The target is an ABC transporter ATP-binding protein from Actinomycetota, and the sequence shown may be one domain of it.

Target sequence: MLTEVGFAVAPGEVIGIVGPNGAGKTTLLRTLAGLARPRMGTVVVGGRDLHAVSPRRRARLVALVGQDEQPPDELCAGDVVALGRTPYLPPWGAGSPAERRAIESALRAVDLDGFADRPVRRMSGGERQRVLLARALAQASPLLLLDEPTNHLDITHRLALLDLVRGLDRTVVVALHDLTLADRYCDRVLVVHDGVASALRPPAEALRPEILAAVFGVRAARVRHPETGTTHLLLEPDSPGRPAADGSGPDRPPS

Starting binder, a 63-residue minibinder: SIEEKHLEGKRTVEFVIRYVLGDPDNAERVAEEIYEKAVKRYPDDPDLAYKYMWYLLHKHYFG

A model of the two together, with the target as the first chain:
Amino acid sequence: MLTEVGFAVAPGEVIGIVGPNGAGKTTLLRTLAGLARPRMGTVVVGGRDLHAVSPRRRARLVALVGQDEQPPDELCAGDVVALGRTPYLPPWGAGSPAERRAIESALRAVDLDGFADRPVRRMSGGERQRVLLARALAQASPLLLLDEPTNHLDITHRLALLDLVRGLDRTVVVALHDLTLADRYCDRVLVVHDGVASALRPPAEALRPEILAAVFGVRAARVRHPETGTTHLLLEPDSPGRPAADGSGPDRPPS
Amino acid sequence: SIEEKHLEGKRTVEFVIRYVLGDPDNAERVAEEIYEKAVKRYPDDPDLAYKYMWYLLHKHYFG
Repeated sequence: MLTEVGFAVAPGEVIGIVGPNGAGKTTLLRTLAGLARPRMGTVVVGGRDLHAVSPRRRARLVALVGQDEQPPDELCAGDVVALGRTPYLPPWGAGSPAERRAIESALRAVDLDGFADRPVRRMSGGERQRVLLARALAQASPLLLLDEPTNHLDITHRLALLDLVRGLDRTVVVALHDLTLADRYCDRVLVVHDGVASALRPPAEALRPEILAAVFGVRAARVRHPETGTTHLLLEPDSPGRPAADGSGPDRPPS
Repeated sequence: SIEEKHLEGKRTVEFVIRYVLGDPDNAERVAEEIYEKAVKRYPDDPDLAYKYMWYLLHKHYFG
């Protein structure tokens, strides 16, 4: 449950939403998608209040990939992606050269070029996640929402997916469980805690050590890589009586 | 089977309502209503029933 939320996002930005489990990340994304009413204010995309437009119009303004969304097993990848075109087509309108190009373009954008005829049943979990992303891209909306899209991927697939998302020419809001991924892949970050959302800030400001201690119960430091010069977020348990590896380090993918 | 084909069509329509059109609260109910009408009209022709399901989906959401 969220009490107060307000921010604006620039075109092409990748925004991270982070917070403890149950803090309201999925509720915030559903609100941004027009699926849940905000307690205060409005959600405006492309000059339109998402709660004042038809489902067809909303689907042209925002695309959401849900946390546990799965593509229909009986379809090929191209067929799943084509479902994202529904807001633009009459009932009989599939199959035109323009629609075929839209489907192939979306598949190419997620590195599944040539997969249109691949049955979903024969695809890996990482490939199926990319098909869902392509389906959302096919909606051609100005806003793309991803609810923990790395959640069931191994580390290699998580990093590859977020690199791909960062390279999209789309405005993206992504809910992430992993603070180091948010720090590395997002332009700005919003922290959700106890139903309250922070201001939208660059990762260095949003993920300050005092905030991470208060919200996540972890001790943080930012360290500069001696060879590359890049700054990385290091996390440790905050409790003096706990092992150094408690909770925050061992299940975090390498950066 | 004919029944399996009809159910595949229903699941596809439900997916679109739920995830593309963003109406999860009504997705199961509306998909069921669409399915029942389509199968009643074209019980032995799953391809035509599927086209009719899409017509009904568009009528419901696009006017």

Every structure and every binding effect described here is a computed prediction; none comes from a measurement.

What is the predicted consequence of L21I for target engagement? The binder's L21 sits near the end of helix 1, where its backbone hydrogen-bonds to the target's R58. The mutation swaps one greasy side chain for another of the same size.

Prediction: probably stronger engagement, by a clear margin. The variant becomes the baseline, so I21 is carried forward. I21 keeps the same backbone hydrogen bond to R58, and the contacts give no reason for the gain.

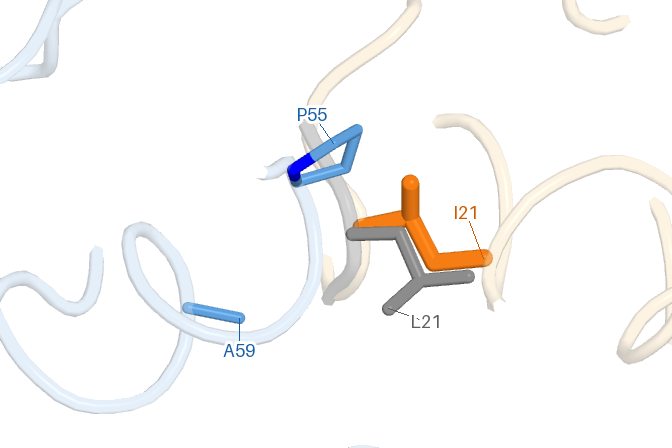
Close-up of L21I, with the old side chain in gray, the new one in orange, and the target's P55 and A59 in blue. Each close-up shows one of several predicted models, with close polar atoms joined by dashes; the discussion ignores those that don't recur across predictions.

Would you keep the Y19R variant or drop it? Y19 is on the binder's helix 1 and rests against the target's acidic E69. The mutation replaces an aromatic ring with a long, positively charged chain.

Prediction: drop it; binding suffers badly. The model no longer places the binder with any confidence, so there are no new contacts to read, and the baseline keeps Y19. Opposite charges might have suited R19 and E69, but that attraction apparently doesn't make up for the lost ring.

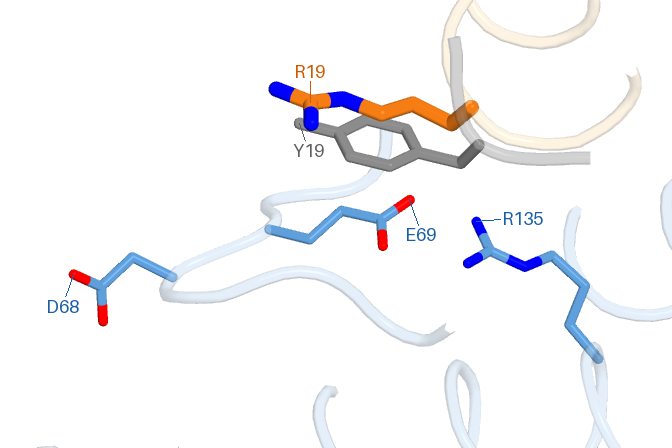
Close-up of Y19R beside the target's D68, E69 and R135.

How does F15R compare with the baseline? F15, also on helix 1, touches the target's E69, P72, L83 and L132, a mostly greasy set of neighbors. The mutation puts a positive charge there.

Prediction: it probably underperforms the baseline by a large margin. Again the model settles on no reliable placement, and F15 stays. A likely reason is that a charged side chain is poorly matched to surroundings rich in proline and leucine.

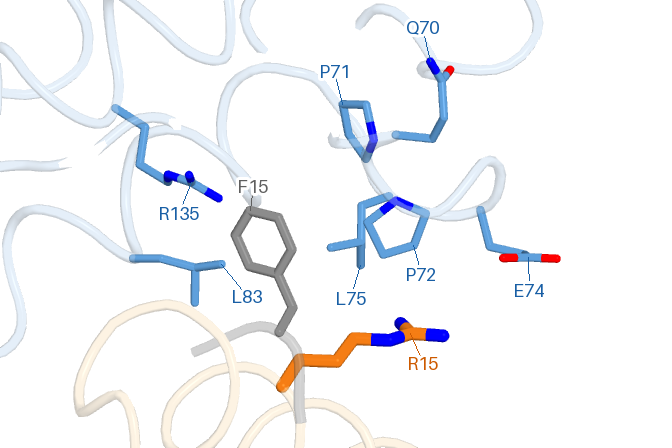
Close-up of F15R beside the target's Q70, P71, P72, E74, L75, L83 and R135.

Does F62Y leave binding intact? F62 lies at the end of the binder's helix 3, against the target's R56, T86 and P87. The mutation keeps the ring and adds a hydroxyl.

Prediction: no, it impairs binding severely. The baseline keeps F62. Y62 still meets R56, T86 and P87, and the one recorded loss is elsewhere, where the binder's V16 no longer touches T86. That is little to explain so large a drop; the added polarity may be unwelcome here, but this is a guess.

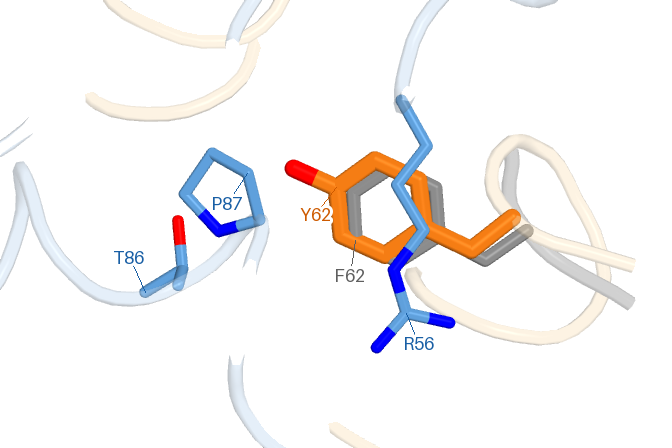
Close-up of F62Y beside the target's R56, T86 and P87.

What does F15Y do to target engagement? This variant returns to F15 and its neighbors E69, P72, L83 and L132 on the target. The mutation keeps the aromatic ring and adds a hydroxyl.

Prediction: probably stronger engagement, a clear gain. Y15 joins I21 in the baseline. The new side chain hydrogen-bonds to the target's E69 and R135 and still touches E69, P72 and L83, though it gives up L132. The likely benefit is a polar group that finds partners while the ring stays in place.

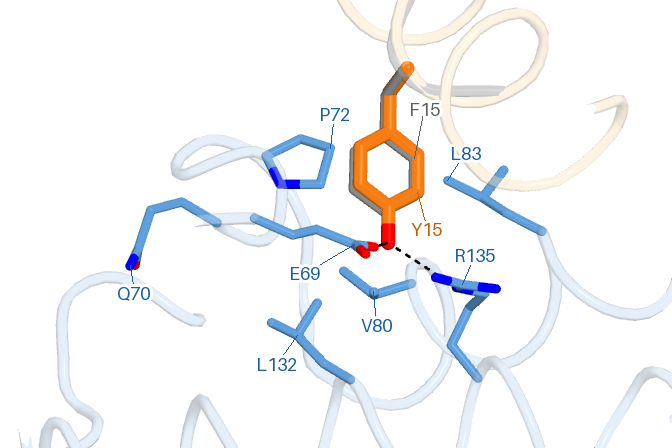
Close-up of F15Y beside the target's E69, Q70, P72, V80, L83, L132 and R135.

Would you keep the F62L variant or drop it? F62 still touches the target's R56, T86 and P87. The mutation trades the ring for a smaller side chain that is just as greasy.

Prediction: either way; binding doesn't noticeably shift. The baseline retains F62. L62 gives up T86 and P87 but stays against R56, and its backbone now hydrogen-bonds to R56. That new bond may offset the lost contact, and the site stays nonpolar.

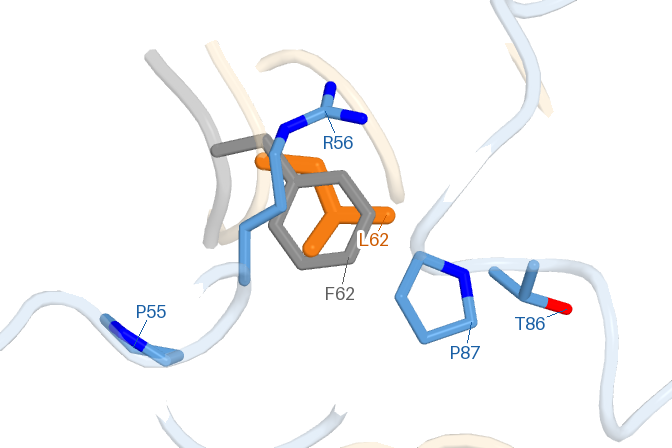
Close-up of F62L beside the target's P55, R56, T86 and P87.

How does V20I measure up against the baseline? V20, on the binder's helix 1, touches the target's P87, R135 and Q139. The mutation adds one carbon to the side chain.

Prediction: it probably matches the baseline, which keeps V20. I20 reaches L83 and holds on to P87 and R135, but leaves Q139. The change in size is small, and one neighbor is simply exchanged for another.

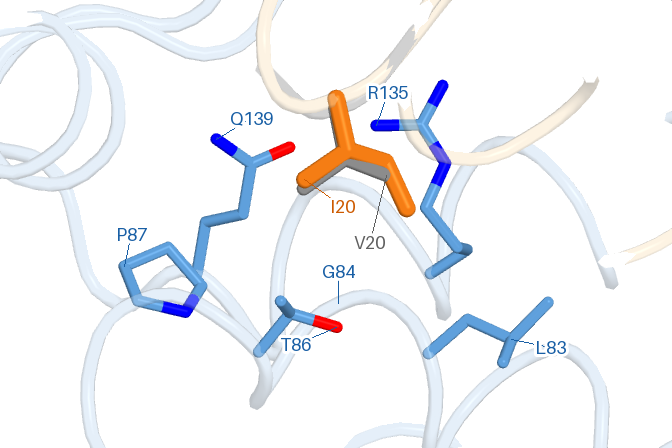
Close-up of V20I beside the target's L83, G84, T86, P87, R135 and Q139.

Does V16F leave binding intact? V16 is in the middle of helix 1, against the target's L83 and T86. The mutation puts a bulky ring in place of a compact side chain.

Prediction: no, it impairs binding severely, and V16 stays in the baseline. F16 still touches L83 and T86, and the binder's F62 picks up P55. But V20 loses P87 and Q139, and G22 loses its backbone hydrogen bond to R58. The extra bulk probably disturbs how the rest of the helix sits.

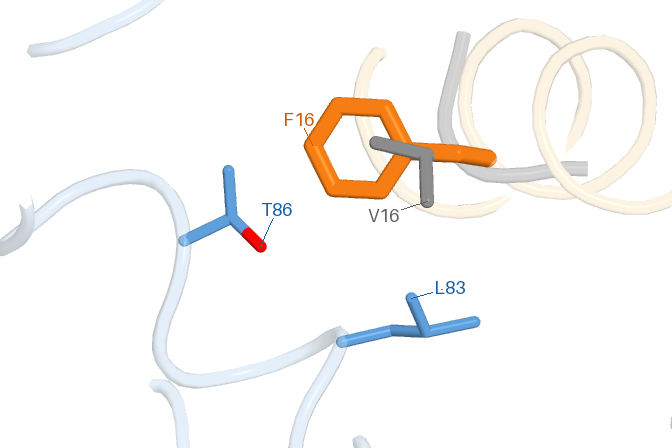
Close-up of V16F beside the target's L83 and T86.

What is the likely effect of D25E on target engagement? D25 is in the loop after the binder's helix 1 and has no steady contact with the target. The mutation lengthens the side chain and keeps its negative charge.

Prediction: probably no change in engagement. The baseline keeps D25. E25 finds no steady contact either, which fits a conservative swap at a position that has little hold on the target.

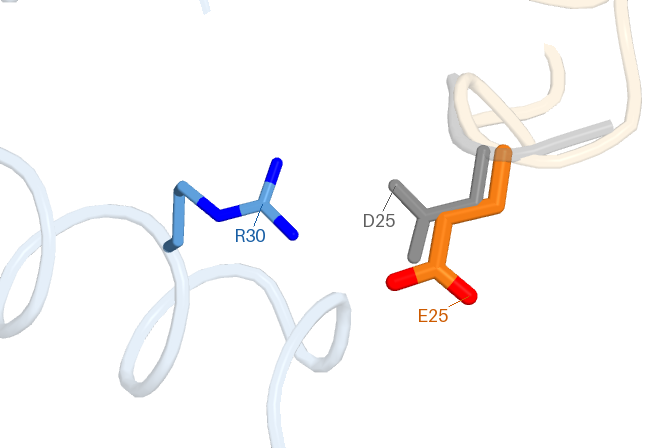
Close-up of D25E beside the target's R30.

Would you keep the Y15N variant or drop it? Y15 hydrogen-bonds to the target's E69 and R135 and also touches P72 and L83. The mutation leaves a small polar side chain with no ring.

Prediction: drop it; binding suffers badly. The model loses its confident placement of the binder, and Y15 remains. Asparagine can still form hydrogen bonds, so the missing aromatic surface is the likelier cause.

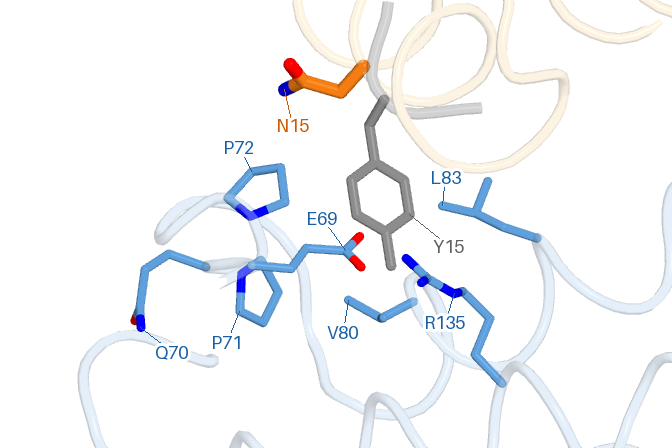
Close-up of Y15N beside the target's E69, Q70, P71, P72, V80, L83 and R135.

How does T12I compare with the baseline? T12, on the binder's helix 1, touches the target's L83. The mutation replaces a small, partly polar side chain with a larger, fully greasy one.

Prediction: it probably outperforms the baseline, and clearly so. I12 is carried forward alongside Y15 and I21. It keeps L83 and adds the target's L75, so the likely gain is greasy surface meeting greasy surface.

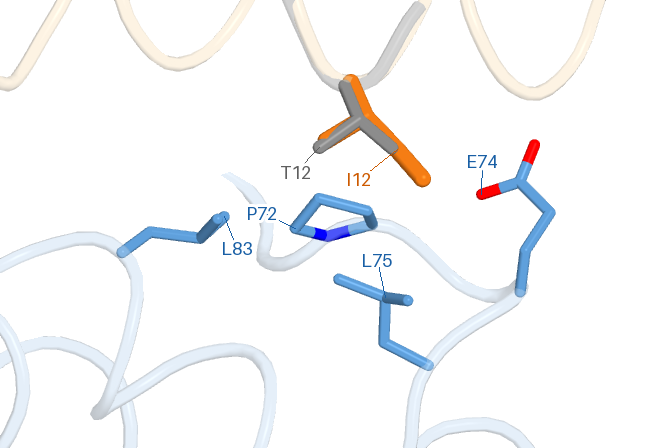
Close-up of T12I beside the target's P72, E74, L75 and L83.

Does I12F leave binding intact? I12 now touches the target's L75 and L83. The mutation stays nonpolar but brings in a larger, aromatic side chain.

Prediction: no, it impairs binding, though not as drastically as the worst variants so far. I12 stays. F12 keeps L75 and gains P72 and E74, but loses L83. Elsewhere the binder's V20 gains G84 while W54 loses T86. The ring is probably too large to sit where isoleucine does.

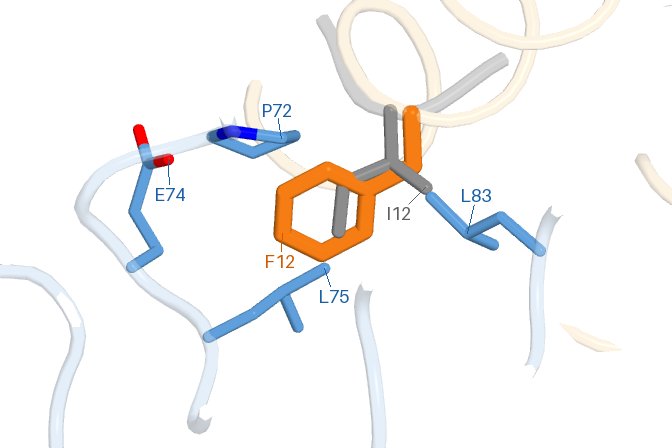
Close-up of I12F beside the target's P72, E74, L75 and L83.

What is the predicted consequence of R11N for target engagement? R11, on helix 1, forms a salt bridge with the target's E74. The mutation removes the positive charge and shortens the side chain.

Prediction: probably much weaker engagement, so the baseline keeps R11. N11 still hydrogen-bonds to E74, but that seems a poor substitute for the attraction between opposite charges.

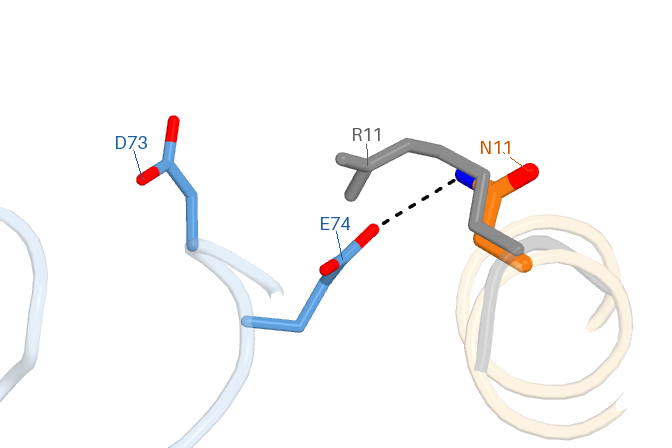
Close-up of R11N beside the target's D73 and E74.

Would you keep the Y19F variant or drop it? Y19 rests against the target's E69, as it did when arginine was tried there. This mutation removes only the hydroxyl and leaves the ring.

Prediction: either way; binding doesn't noticeably shift. The baseline keeps Y19. F19 holds the same contact with E69, which suggests that the ring matters here and the hydroxyl does not.

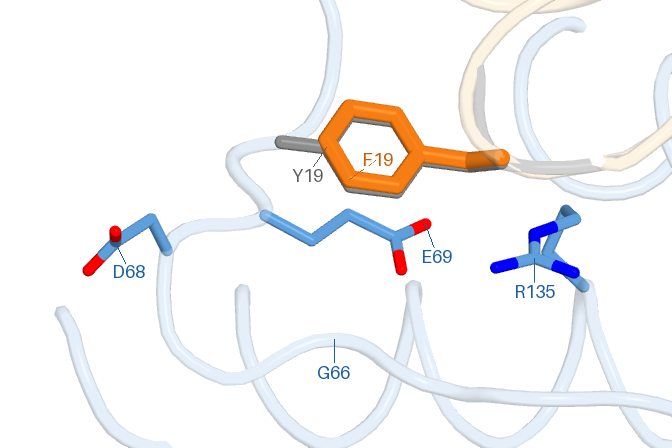
Close-up of Y19F beside the target's G66, D68, E69 and R135.

How does W54F fare against the baseline? W54, on the binder's helix 3, touches the target's L83, T86 and P91. The mutation swaps a large aromatic side chain for a smaller one.

Prediction: it probably matches the baseline, which keeps W54. F54 holds L83 but lets go of T86 and P91. Nearby, the binder's Y55 takes up P91 and V20 gains G84, and these may make up for the loss.

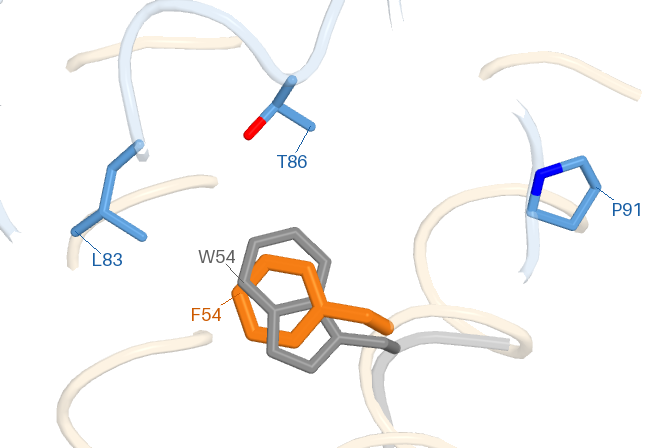
Close-up of W54F beside the target's L83, T86 and P91.

Does V16N leave binding intact? V16 touches the target's L83 and T86. Here the mutation is close to valine in size but polar.

Prediction: no, it impairs binding, and V16 stays. N16 hydrogen-bonds to T86 and to the backbone of L83, yet the binder's W54 loses T86, while Y55 gains P91. The new hydrogen bonds apparently don't repay the loss of a greasy side chain.

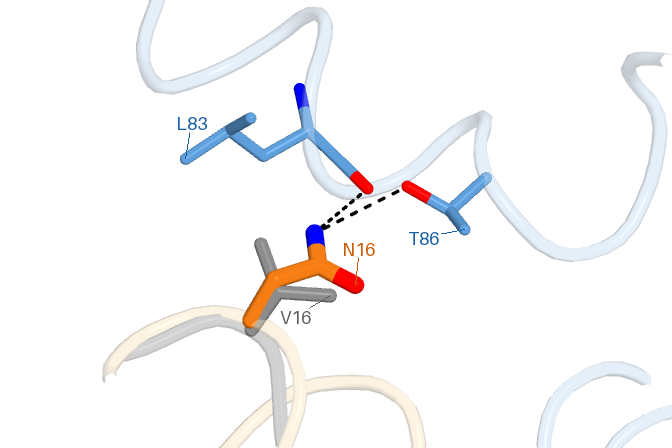
Close-up of V16N beside the target's L83 and T86.

The best design carries T12I + F15Y + L21I, and is predicted to engage the target far better than the starting binder: SIEEKHLEGKRIVEYVIRYVIGDPDNAERVAEEIYEKAVKRYPDDPDLAYKYMWYLLHKHYFG

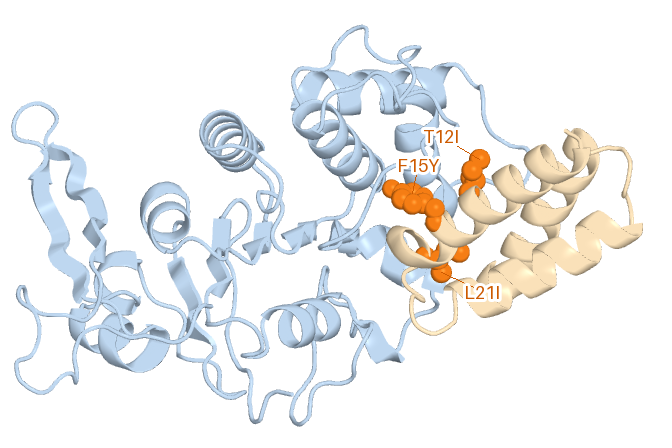
The whole final complex, with the target in pale blue, the binder in pale orange, and the side chains that differ from the start as orange spheres.

What does this target want from a binder? The predictions favor a first helix that offers a different chemistry at each position. Position 11 needs a positive charge to pair with the target's E74; asparagine's hydrogen bond falls well short. Position 12 does best with a mid-sized greasy side chain against L75 and L83, since threonine and phenylalanine both rank lower. Position 15 needs an aromatic ring, preferably tyrosine, whose hydroxyl can bond to E69 and R135. Position 16 favors compact, nonpolar valine: a bulky ring and a polar side chain both hurt.

Position 19 wants a ring beside E69, with or without a hydroxyl, and not arginine. Position 20 accepts valine or isoleucine. Isoleucine is favored over leucine at position 21, for reasons the contacts don't show.

On helix 3, position 62 tolerates phenylalanine or leucine, but tyrosine is strongly disfavored. Position 54 accepts tryptophan or phenylalanine against L83. In the loop, D25 forms a salt bridge with the target's R30 in the final model, but glutamate did as well there, and no variant removed the charge, so its importance remains open.

The things to avoid, then, are charge or lost aromatic surface at position 15, extra bulk at positions 12 and 16, and the assumption that a new hydrogen bond always pays for lost greasy contact.